We start with a nanobody modelled against the bacterial flagellar protein FlbD.

The target sequence: MIKLTGFNHKPFFINNELIEKIESTPDTVVTLTSGKKFVVIESPEEIISRIVDFKRKYTLENPEVIK

The starting nanobody: QVQLQESGGGLVQAGGSLRLSCAASGGTSDISDMAWFRQAPGKAREFAAGIDLIDGTTDYEDSVKGRFTISRDNAKNTMYLQMNSLKPEDTAVYYCAALSSYWDFRSGAPVQQAYWGKGTQVTVSS

Predicted complex (target, then binder):
């Protein structure tokens, strides 16, 4: 789960494993595998950074998973 | 297709006030939120103020709280930004924005789409 900020400045959490596509048009649009689309204020690069940070936390708790 | 028209920008002395307007036209029935964003020279566009058109909830970026007030006129599909106690740091292009939320029957899912105005320049002199 990662935290994002909607266009209306409301925060929400998203299951990052369900993200199919991140576009910039020039808004950032996140498309889920279900077809749902969200407009968020974070850049695609910031979203990727948050996904990486989430996976690092998992790896630190379970170092055997990543070899 | 939603079209947004800003007005009310200009040059004002520090401590002064301006009122920005944004008129929405076209397919406005699906608009769920409207907001003002601003972009200072050499900076990223940032959220300034927003209003949820369904429940009337407003939100403000911390640097403008207490000085800016967002409001709407439902009969005219018009949003306003009253800007008081203006500072030179408020100098930016101010963009009206609208969020459309609708069911996309092709994908079978709810989708969001953002629409943007062309922007209006606000300049605050010291």
């Amino acid at each position: 789960m990662i935290k994002l900020t909607g266009f209306n400045h409301k925060p929400f959490f998203i299951n990052n494993e369900l993200i199919e596509k991140i576009e910039s048009t020039p808004d950032t649009v996140v498309t889920l595998t279900s077809g749902k689309k969200f407009v968020v204020i974070e850049s695609p690069e910031e979203i990727i950074s948050r996904i990486v940070d989430f996976k690092r936390k998992y790896t630190l708790e379970n170092p055997e998973v990543i070899k | 297709q939603v079209q947004l028209q800003e007005s009310g920008g200009g040059l004002v002395q520090a401590g002064g006030s301006l009122r920005l307007s944004c008129a929405a036209s076209g397919g406005t029935s699906d608009i769920s939120d409207m907001a003002w964003f601003r972009q200072a020279p050499g900076k990223a566009r940032e959220f300034a103020a927003g209003i949820d058109l369904i429940d009337g909830t407003t939100d403000y970026e911390d640097s403008v709280k207490g000085r800016f007030t967002i409001s709407r006129d439902n009969a005219k599909n018009t949003m306003y930004l009253q800007m008081n106690s203006l500072k030179p740091e408020d100098t930016a292009v101010y963009y009206c924005a609208a969020l459309s939320s609708y069911w996309d029957f092709r994908s079978g899912a709810p989708v969001q789409q953002a629409y943007w105005g062309k922007g209006t320049q606000v300049t605050v002199s010291s």

Numbering runs sequentially along each chain, without an antibody scheme. Every structure here is a prediction, and every effect on binding is a computed judgment of that structure, never a measurement.

The nanobody's CDR3 lies along a target strand, where P110 and Q112 make backbone hydrogen bonds with target K37. Binder A35, F37, A97, L99 and A114 surround target F7, and binder D33 rests against target N8. From CDR2, D52 forms a salt bridge with target K10 and D59 hydrogen-bonds to target H9. Framework W116 hydrogen-bonds to target D27. This is our first working design.

## Design 1

With D33N, P110M and A114F, computed binding drops sharply. The old residues touched target N8, the K36–K37 stretch and F7 respectively, but the variant has no reliable pose. Phenylalanine may crowd F7, though we cannot separate the edits. We keep the starting design.

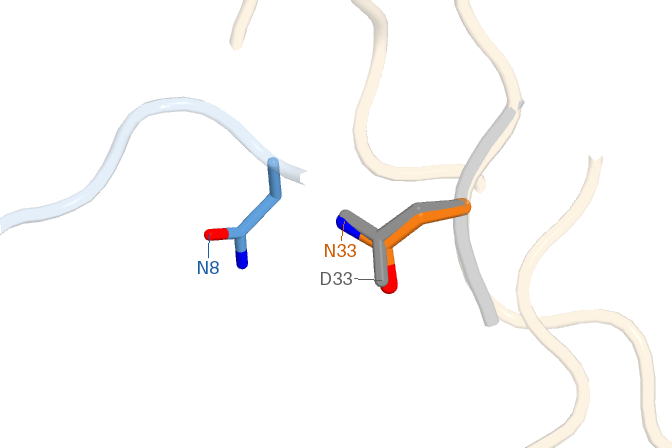
D33N near target N8, with the variant laid onto the earlier pose and the old side chain gray, the new one orange and target residues blue. Throughout, dashed lines are the polar contacts of just the one model drawn; the description keeps to bonds found in a majority of the models.

## Design 2

A35L, S107N and A109I leave computed binding about level. Leucine adds target N8 to its F7 contact, isoleucine meets target G35 and K36 as alanine did, and position 107 loses its faint touch. Binder L99 gains target N8 while A114 loses target V39, so the changes may cancel. We adopt none.

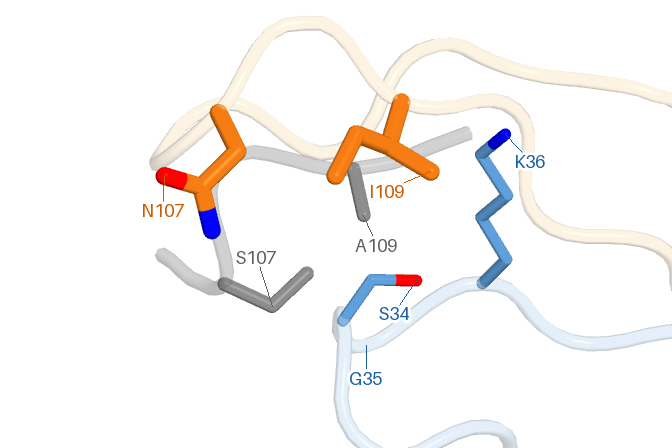
A109I and S107N with target S34, G35 and K36.

## Design 3

The combination A35M, D59F and L99W is computed to be strongly unfavorable. No dependable pose emerges. Two larger side chains may compete for room beside target F7, and phenylalanine cannot reproduce aspartate's hydrogen bond to target H9. The working design stands.

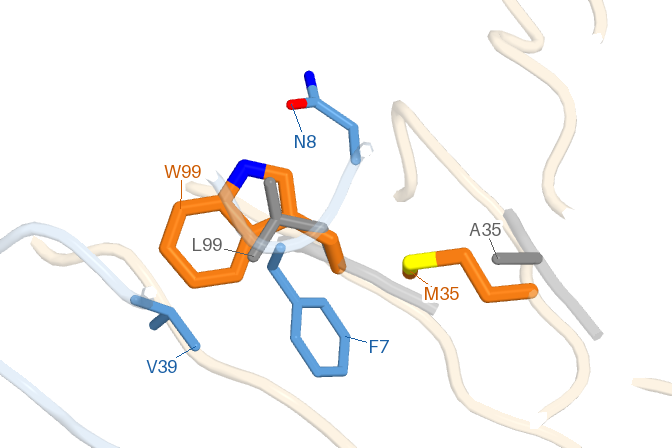
L99W and A35M with target F7, N8 and V39.

## Design 4

Now D33W, D59E and L99M: computed binding goes up. Tryptophan covers target F7 as well as N8, while the longer glutamate keeps the hydrogen bond to target H9 and also lies against it. Methionine holds F7 and trades target V39 for N8. Elsewhere, binder A35 leaves F7, and A114 shifts from V39 to target D27. Fuller coverage of the F7–H9 stretch plausibly explains the gain, and all three edits go forward.

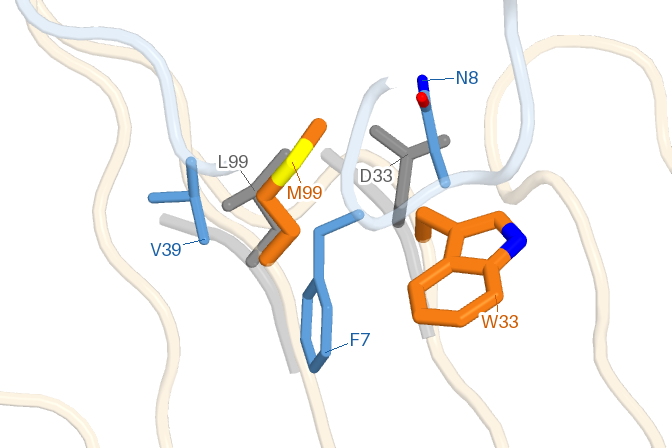
D33W and L99M with target F7, N8 and V39.

## Design 5

D52E and A109R send computed binding far down. The pose becomes uncertain. Glutamate keeps the charge that paired with target K10 but changes its reach, while arginine brings bulk and positive charge where alanine met target G35 and K36. Either could be responsible, and we keep neither.

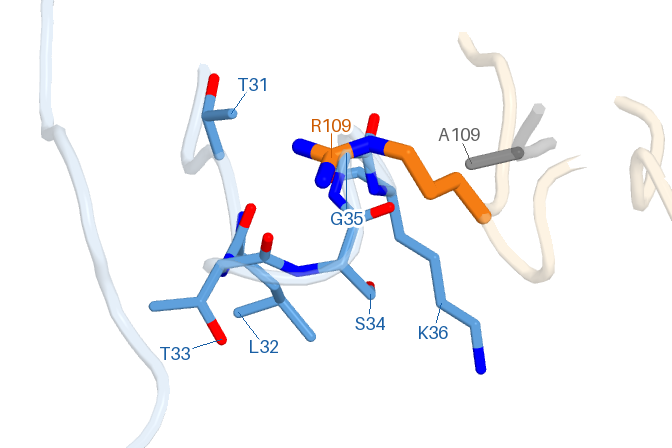
A109R, laid onto the earlier pose, with target T31 through K36.

## Design 6

S107Y with P110A is computed to be very unfavorable. Serine only grazed target S34 and G35, whereas proline lay against target K36 and paired with the K37 backbone. Tyrosine may fit poorly, or alanine may loosen the loop, but without a credible pose we cannot tell. We discard both.

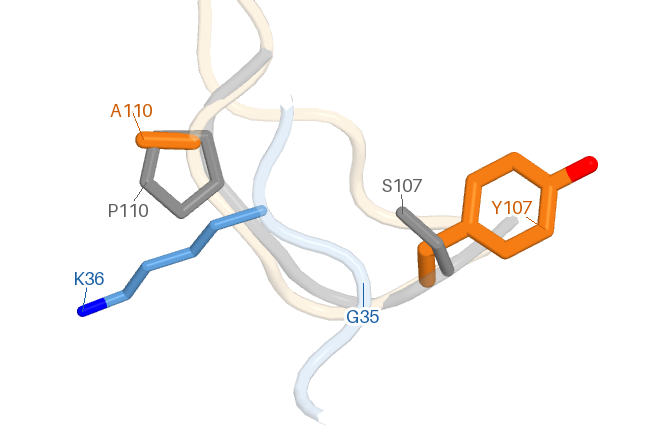
P110A and S107Y with target G35 and K36.

## Design 7

For S32I, S107N and P110E, computed binding rises. The contacts say little about why. Position 32 stays off the target, asparagine just brushes target S34, and glutamate keeps the backbone bond to target K37 while giving up proline's contact with K36. Negative charge may suit those lysines, although no salt bridge appears. This becomes the working design.

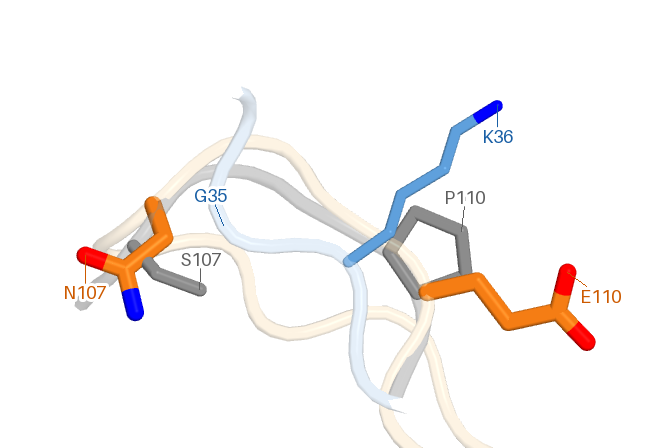
P110E and S107N with target G35 and K36.

## Design 8

A97G, Q113D and A114I lower computed binding greatly. Glycine removes the methyl group that touched target F7, and position 113 still only skims target V39. Isoleucine keeps F7 but swaps target D27 for V39, and binder W116 stops resting against D27. Weaker packing around F7 and D27 is a plausible cause, and we leave these edits behind.

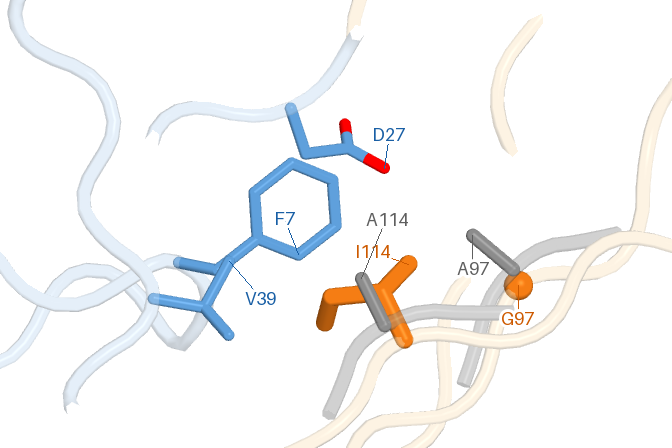
A114I and A97G with target F7, D27 and V39.

## Design 9

Next come W33D, E59D and E110D, and computed binding falls steeply. No trustworthy pose remains. The first two restore starting residues, presumably giving up the ring against target F7 and the extra reach toward target H9. The third shortens the side chain where the binder pairs with target K37. We retain the working design.

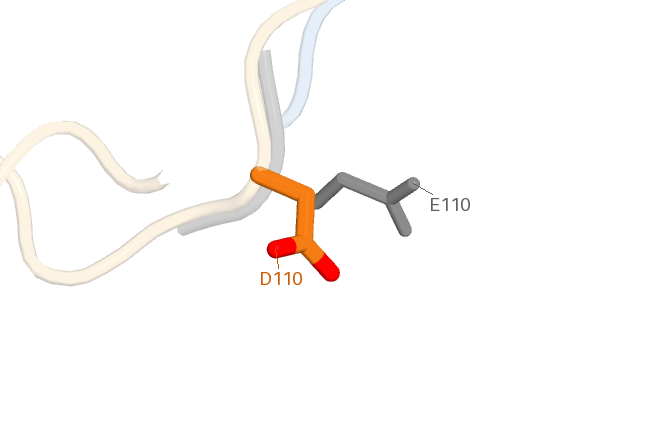
E110D, with no target residue close enough to be drawn.

## Design 10

E59G and E110R are computed to be unfavorable. Glycine loses both the hydrogen bond and the packing with target H9. Arginine preserves the backbone bond to target K37, though it reverses the charge near the target's lysines. The lost H9 contact is the more visible explanation. Neither edit stays.

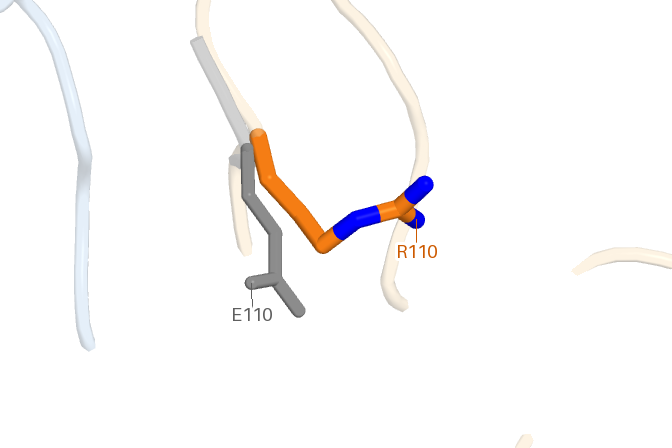
E110R, with no target residue near enough to show.

## Design 11

With E59Y, A98I and E110D, computed binding goes down. Tyrosine lies against target H9 without the hydrogen bond, position 98 still only grazes target F7, and aspartate keeps the backbone bond to target K37. Binder W33 gains contact with H9 and a hydrogen bond to the F7 backbone, and binder D55 forms a salt bridge with target K10, while A114 loses target D27. The gains apparently fail to offset the losses, so we keep the working design.

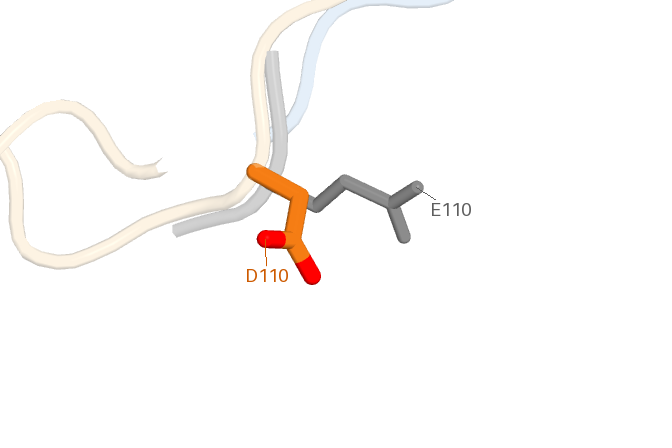
E110D, with no target residue within drawing range.

## Design 12

W33L and Q112Y bring a large fall in computed binding. The variant cannot be placed with confidence. Leucine offers less surface than tryptophan to target F7 and N8. Glutamine paired with target K37, lay against F38 and hydrogen-bonded to the V39 backbone, an arrangement a bulky ring may disrupt. Both edits are dropped.

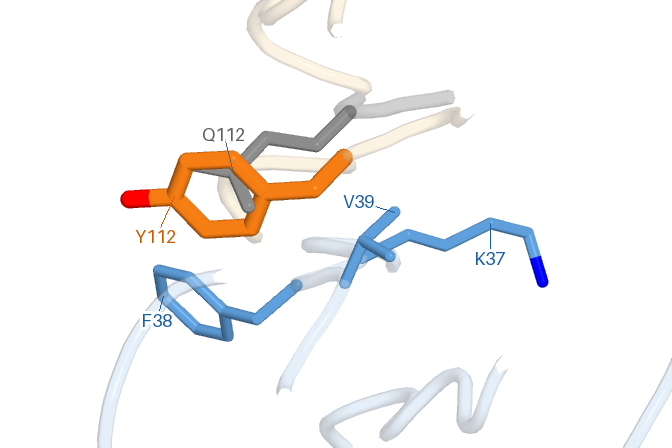
Q112Y, laid onto the earlier pose, with target K37, F38 and V39.

## Design 13

The pair M99Q and A114G is computed to be highly unfavorable. The pose is again unreliable. Both old side chains touched target F7, with methionine also meeting N8 and alanine D27. Making one polar and removing the other probably strips nonpolar cover from the F7 ring. The working design holds.

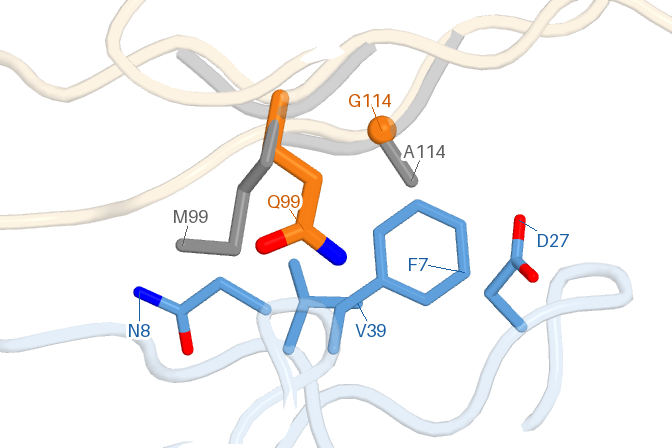
M99Q and A114G, laid onto the earlier pose, with target F7, N8, D27 and V39.

## Design 14

Computed binding plunges with A97K and E110R. No convincing pose is found. Arginine at 110 kept its backbone bond to target K37 in design 10, so suspicion falls on lysine, a long charged chain where alanine met target F7. That remains an inference, and we take neither edit.

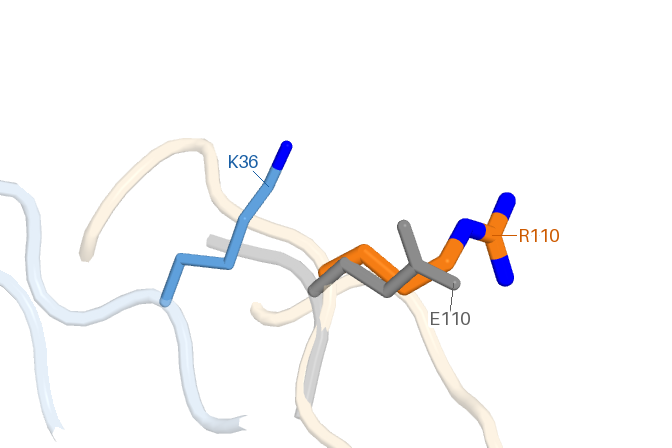
E110R with target K36.

## Design 15

F105P and Q113E raise computed binding. Position 105 has no lasting target contact before or after, and 113 still just brushes target V39, so the contacts do not explain the gain. Proline might help by stiffening CDR3. We carry both forward.

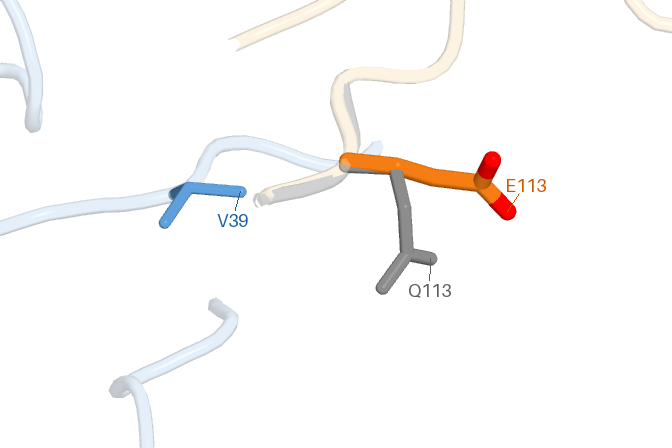
Q113E with target V39.

## Design 16

W103Y with A114S is computed to be favorable. Position 103 stays away from the target. Serine remains small enough to sit against target F7, and its hydroxyl can donate a hydrogen bond, which now appears with target D27. That is the likelier source of the gain, though it is not tested alone. Both edits join the working design.

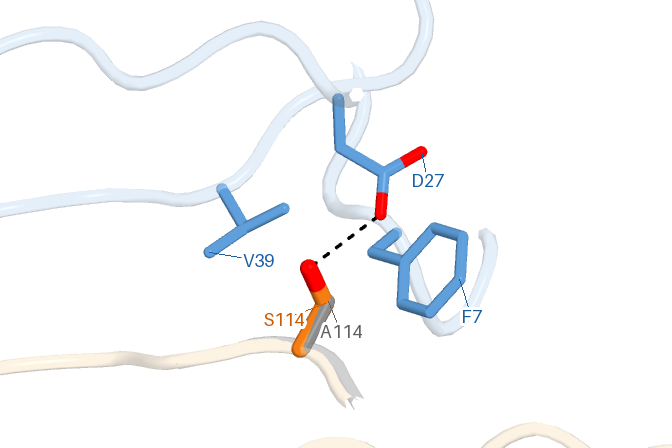
A114S with target F7, D27 and V39.

## What the target asks for

Design 16 is the best overall, with a confidently predicted interface and computed binding far above the start. It carries S32I, D33W, D59E, L99M, W103Y, F105P, S107N, P110E, Q113E and A114S.

Its sequence: QVQLQESGGGLVQAGGSLRLSCAASGGTSDIIWMAWFRQAPGKAREFAAGIDLIDGTTEYEDSVKGRFTISRDNAKNTMYLQMNSLKPEDTAVYYCAAMSSYYDPRNGAEVQESYWGKGTQVTVSS

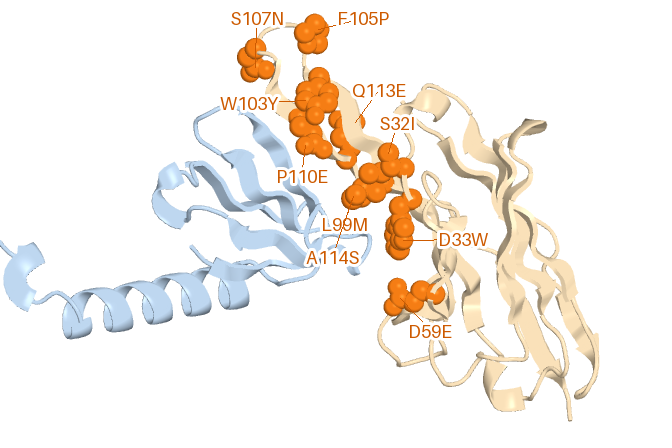
The whole final complex, with the target pale blue, the binder pale orange and side chains that differ from the start as orange spheres.

Because the edits come in groups, the lessons for single positions are tentative. The predictions favor a fitted cradle for target F7: a broad aromatic at binder 33, a flexible nonpolar chain at 99 and a small alanine at 97. Beside it, a small hydrogen-bond donor at 114 joins binder W116 in engaging target D27.

They also favor acidic CDR2 residues, with D52 facing target K10 and E59 meeting target H9 alongside binder F47. Along the target strand, binder 110 and 112 should keep their backbone pairing with K37, supported by A109 and V111. That pairing survives several side chains at 110, though the best design has glutamate there and glutamine at 112.

The predictions argue against overfilling or hollowing out the space around target F7, putting positive charge at binder 97 or 109, and giving up the hydrogen bond to target H9.